A nanobody against a GerAC-like spore germination protein

A phenylalanine on a helix lies amid the aliphatic side chains of this site, which combines helical, strand and loop residues. The target is a spore germination GerAC-like C-terminal domain-containing protein from Thermobacillus sp., and the binder is a nanobody. Nothing here is measured in a laboratory: structures and outcomes alike are computed.

Target sequence: MSETLEIVQAHSKIMPMLQGDSVSARTDVKIKASIGELVCTTIRNMADEDRYAKKIEQHFREQIESVVSTLQKQKTDVLGIGHKLYLRHPSRWKKIKPEWPERFVRMPIEISVKVDVMNSKMMNPGPFSRIGED

Starting nanobody: QVQLQESGGGLEQPGGSLRLSCATSGVVFILFSEGWYRQAPGKQRELVATFNVDGSPEYADFVEGRFTISRDNAKNTVYLQMNGLRPEDTAVYYCHALMLTASSSEINHYWGQGTQVTVSS

Computed backbone of the complex, before any changes:
């Protein structure tokens, strides 16, 4: 039986980091979701909610990891990490920029996903609820 | 920039078949839901079929088993196989997705431009 999962909010933040000549980044994604009244899962308490949230977090983390891996293989910084480095460290960026595609390919990018799942009895879905019912 | 592009619409006879395609271009972090809506002249846009967050398909009641939604992840394309077409299926069919993209820090709704399906009476 499928669950009615409604995404209330989702936000991502990408933070580049420099340590000496080494570049890395962290991508944090926070998701707030609610489960509709037709839930047939075993979510009966806080422990069940946490276990379900961790399962969803892993699912979404895997999606992002796949996308990031593809971008790195293509040497395409669509994430804008280079631009963020320029804004925060312009002088150091000038030294890195000529080699940026190759550095982007090899840089570590950490992915963190946090999902907060709420029972619908405790909270109404936000503006991101079901499409086509305005 | 993320874009959805529909194709596969056209003119059909009652009982005929069409296969709609929707290709997604751009970088998507998370695909939360994806599906098809339709809008007939003078009517509100209505859900036809969607994949829920858990990947399970959901269909509007009027589909009555005639349509099938499917996805080719390698091509980043969602399909709507439409069989047993009826004149009342005549509408513009829109691809829709709820996504978090690489170019946006916030979740958003994405729509294609639409593809016309016409079923002669």

Numbering runs sequentially along each chain rather than by an antibody scheme. The phenylalanine is the target's F60, against which the binder's I30, F32 and V53 initially rest. The binder's V27 and F29 cover nearby hydrophobic residues, while CDR3 hydrogen-bonds along the target strand from A10 to S12. Each candidate carries one or more replacements in the binder and is compared with the template, the best design up to that point.

The first candidate is A102->S + S105->F, and its predicted consequence for complex formation is a loss. In the template's CDR3, A102 grazes the target's V78 and L79, and the backbone of S105 bonds to the target's H11 and S12. The candidate has no reliable pose, and the two replacements cannot be judged separately.

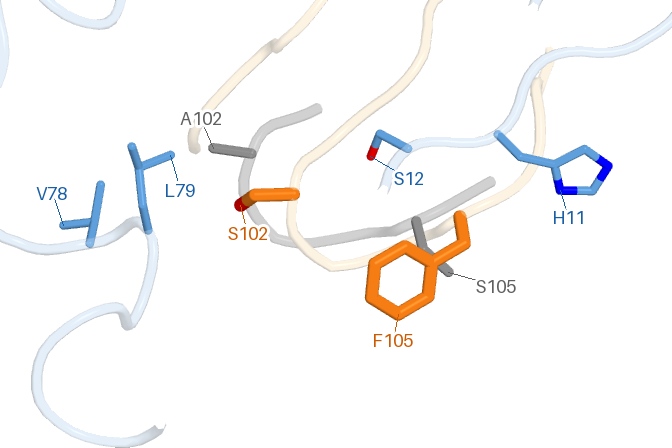
A102->S + S105->F near the target's H11, S12, V78 and L79, with old side chains gray, new ones orange and target residues blue. The close-ups each come from a single predicted structure, whose polar contacts are dashed; the text counts only contacts that most of the models share.

With S105->L alone, the binder is expected to bind worse than the template. Again no dependable pose emerges. Since serine works here through its backbone, a large projecting side chain may hinder the close approach to the target strand.

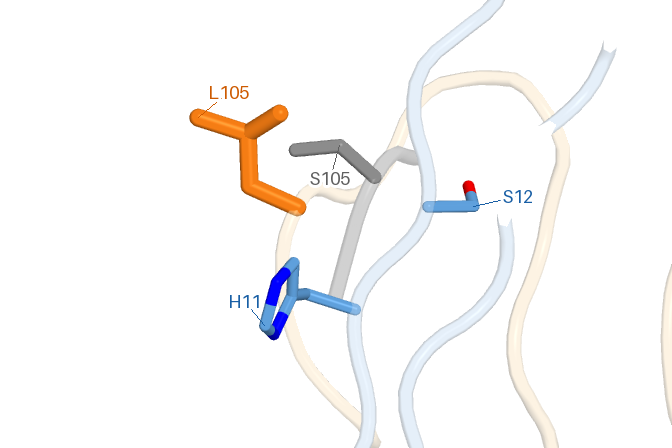
S105->L beside the target's H11 and S12.

According to the prediction, the A102->G + E106->N variant binds worse than the template. E106 both packs against and hydrogen-bonds to the target's H11. The shorter asparagine might not reach, and glycine might loosen CDR3, but the uncertain pose supports neither explanation over the other.

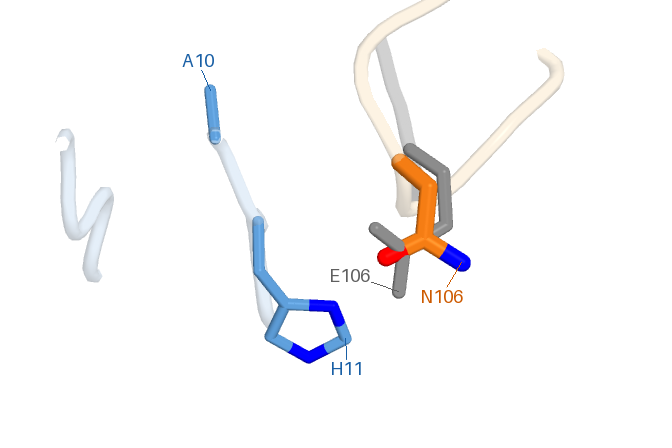
E106->N beside the target's A10 and H11.

The predicted effect of V53->P on binding is positive. In CDR2, valine rests on the target's L5, I7 and F60, whereas proline keeps only the first two. The contacts therefore do not explain the gain, although the ring may steady the loop. This candidate becomes the template.

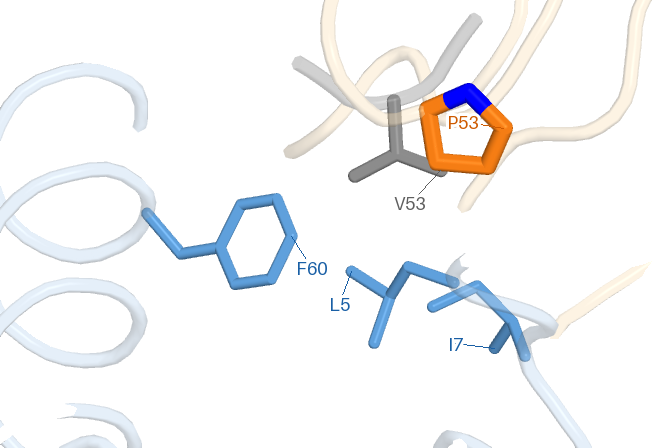
V53->P with the target's L5, I7 and F60.

Against the target, the L100->F variant is predicted to perform far worse than the template. This CDR3 leucine lies on the target's H11 and V29; phenylalanine trades V29 for S12. The binder's A102 settles against the target's V78, but I107 loses its backbone bond to the target's A10, suggesting that the ring disturbs the strand pairing.

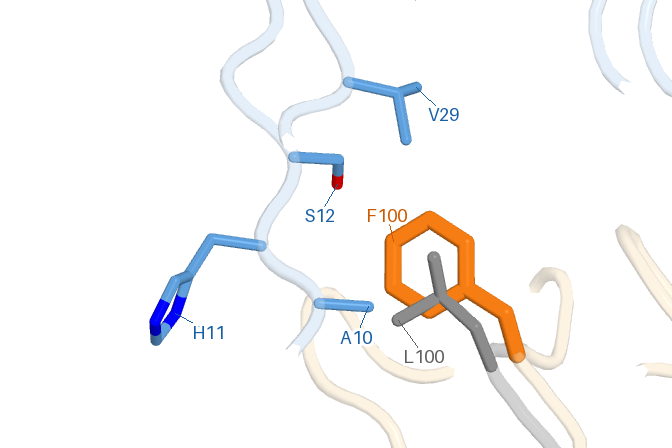
L100->F among the target's A10, H11, S12 and V29.

For V27->T + F32->L + I107->R, the computed consequence is a large loss, with no trustworthy pose. In CDR1, V27 covers the target's L71 and V78, and F32 its I7, A10, I31 and F60; in CDR3, I107 lies along its I7, Q9 and A10. Added polarity, a smaller side chain and a charge could each spoil this packing.

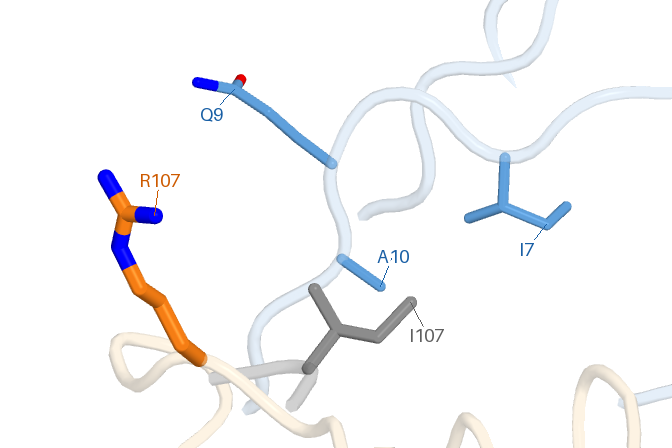
I107->R, laid onto the earlier design's pose, by the target's I7, Q9 and A10.

With L100->Y in place, modelled binding is much weaker. Leucine's contacts with the target's H11 and V29 give way to an unresolved pose. As with phenylalanine, an aromatic ring seems to fit poorly here.

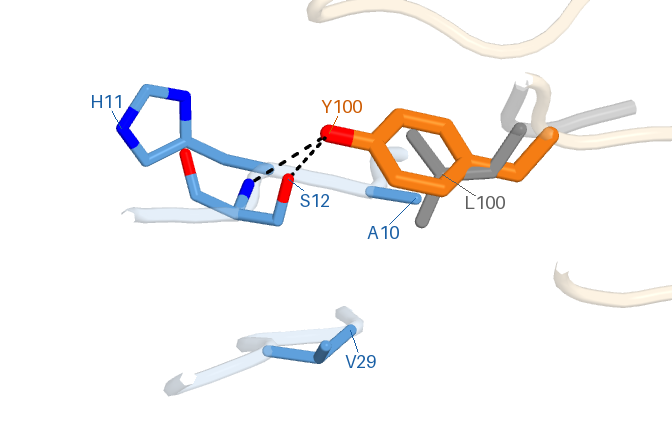
L100->Y among the target's A10, H11, S12 and V29.

The prediction has D54->L + S105->P binding better than the template. In CDR2, aspartate only brushes the target's S2 and E3, whereas leucine packs on its L5. P105 keeps the backbone pairing with the target's S12 and adds a bond to H11, and the binder's P53 gains one to the target's H59. Removing a charge near E3 may help, as may a compact ring that, unlike leucine or phenylalanine at 105, restrains the backbone. Neither is isolated, and both pass into the template.

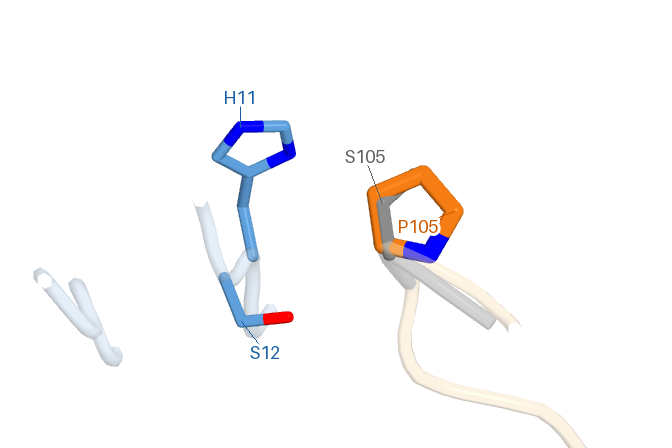
S105->P beside the target's H11 and S12.

The computed effect of F29->H + I30->L is strongly negative. In CDR1, F29 spans the target's S12, I14, I64 and L79, but the more polar histidine merely skims V67. L30 keeps the target's I64 and exchanges F60 for Q63. The pose shifts and P105 loses its bond to the target's H11; new contacts with the target's H59, F128 and I131 apparently do not compensate.

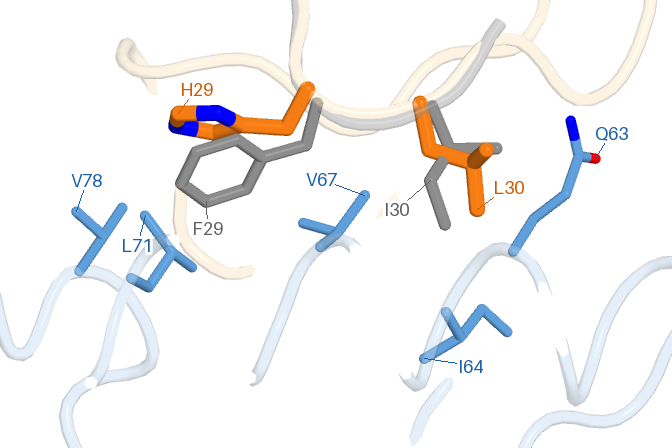
F29->H + I30->L, the old binder laid onto the new pose, with the target's Q63, I64, V67, L71 and V78.

The I30->Y + L100->T + I107->V variant is expected to perform far below the template, and its placement is uncertain. It enlarges the residue on the target's F60 and I64 while shrinking two that cover the strand around A10. Crowding or lost packing could be responsible.

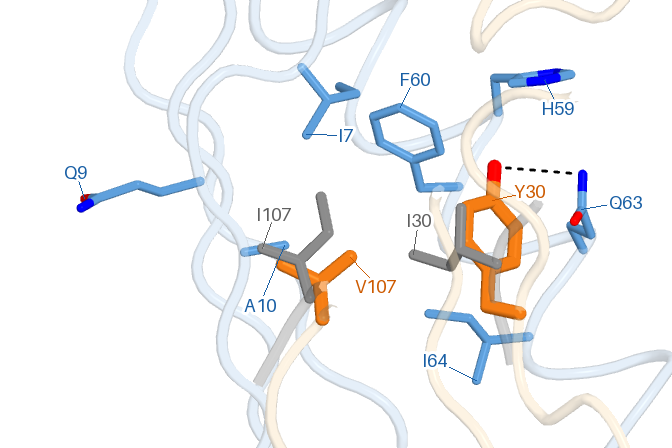
I30->Y + I107->V near the target's I7, Q9, A10, F60 and I64.

For N52->D, the prediction is essentially no difference. This CDR2 asparagine hardly reaches the target's E3, and aspartate makes no persistent contact, so little seems to be at stake. The template stays.

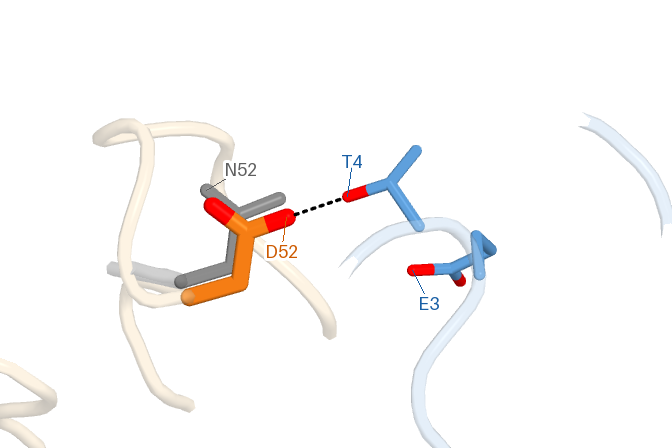
N52->D near the target's E3 and T4.

With S56->K, the binder is modelled to bind about as well as the template. The CDR2 serine has no lasting contact, and lysine only grazes the target's E3, probably too loosely for their opposite charges to matter. It is not retained.

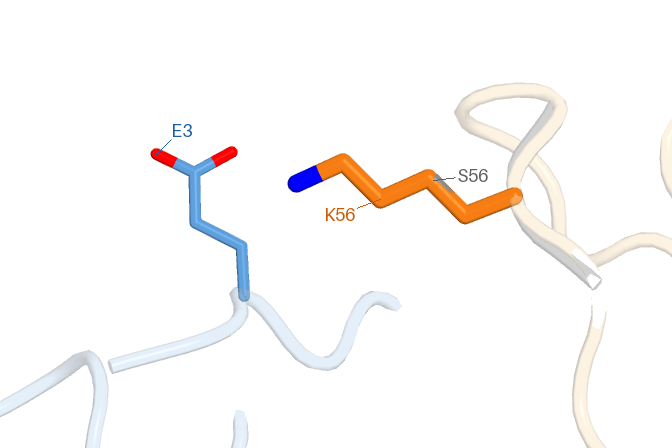
S56->K near the target's E3.

According to the prediction, L31->Q + A102->R + S104->A binds far worse than the template. CDR1 position 31 loses its backbone bond to the target's Q63, R102 brushes the target's V78 instead of L79, and position 104 loses a faint contact with its S12. The pose moves, and V27 leaves the target's L71. Arginine may suit this hydrophobic loop poorly, but its share is unknown.

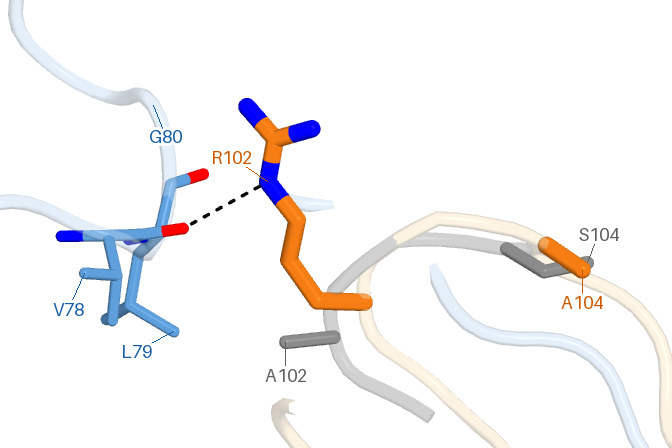
A102->R + S104->A near the target's V78, L79 and G80.

The predicted effect of I107->P is strongly negative, and no credible pose remains. Isoleucine packs on the target's I7, Q9 and A10 and pairs with the A10 backbone. Proline, shorter and lacking an amide hydrogen, may be unable to sustain these contacts in this template.

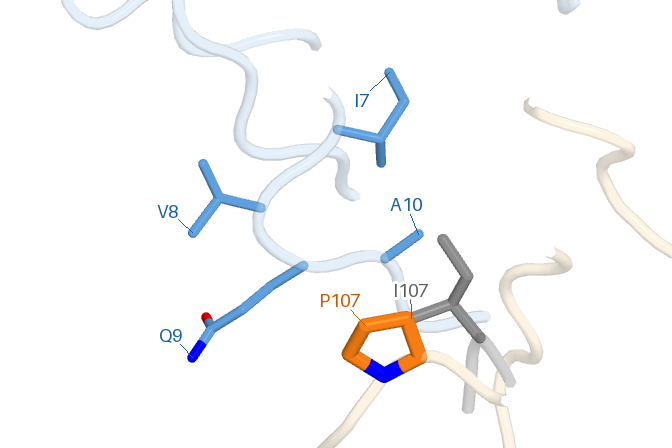
I107->P, laid onto the earlier design's pose, along the target's I7 to A10.

Against the target, F29->L + E58->K + I107->P is predicted to perform better than the template. L29 only lightly touches the target's Q63, I64, V67 and L79, giving up phenylalanine's firmer packing. In CDR2, K58 grazes the target's T4, where glutamate had no steady contact. P107 rests on the target's A10 without the backbone bond, and P105 loses its bond to H11. Meanwhile P53 gains the target's F60, and L54 its I56 and H59. Closer CDR2 packing may outweigh the losses; proline's effect at 107 evidently depends on its companions. All three replacements are kept.

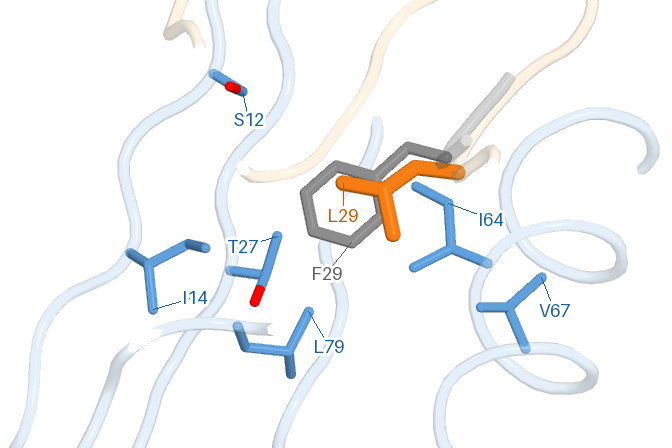
F29->L among the target's S12, I14, T27, I64, V67 and L79.

This candidate is the best overall, with a confidently modelled interface and predicted binding far better than at the start. It carries F29->L + V53->P + D54->L + E58->K + S105->P + I107->P.

Final nanobody: QVQLQESGGGLEQPGGSLRLSCATSGVVLILFSEGWYRQAPGKQRELVATFNPLGSPKYADFVEGRFTISRDNAKNTVYLQMNGLRPEDTAVYYCHALMLTASSPEPNHYWGQGTQVTVSS

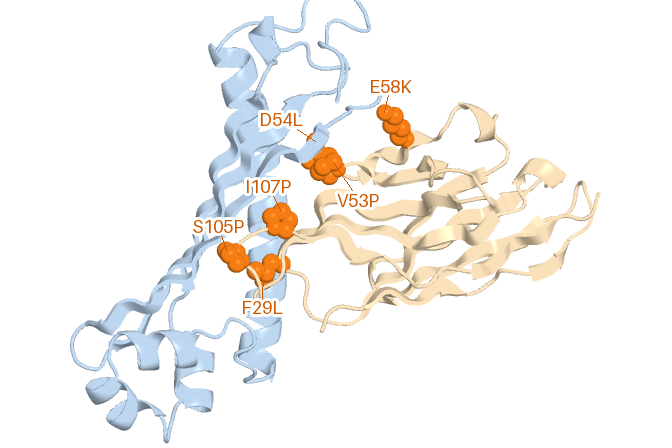
The final complex, with the target pale blue, the binder pale orange and side chains that differ from the start as orange spheres.

The predictions favor a binder that covers the target's F60 and its neighbors with hydrophobic side chains: I30 and F32 from CDR1, and P53 and L54 from CDR2, with V27 on the target's L71 and V78. Backbone bonds tie the binder's L31 to the target's Q63, P53 to H59, and P105 to S12. In CDR3 they favor leucine at 100 and a compact residue at 105, and disfavor aromatics at the former and projecting bulk at the latter. Proline at 107 is favored only alongside L29 and K58. Polar or charged replacements on the hydrophobic patches appear best avoided, though that evidence comes from combined changes, while the charges tried at binder positions 52 and 56 make little computed difference.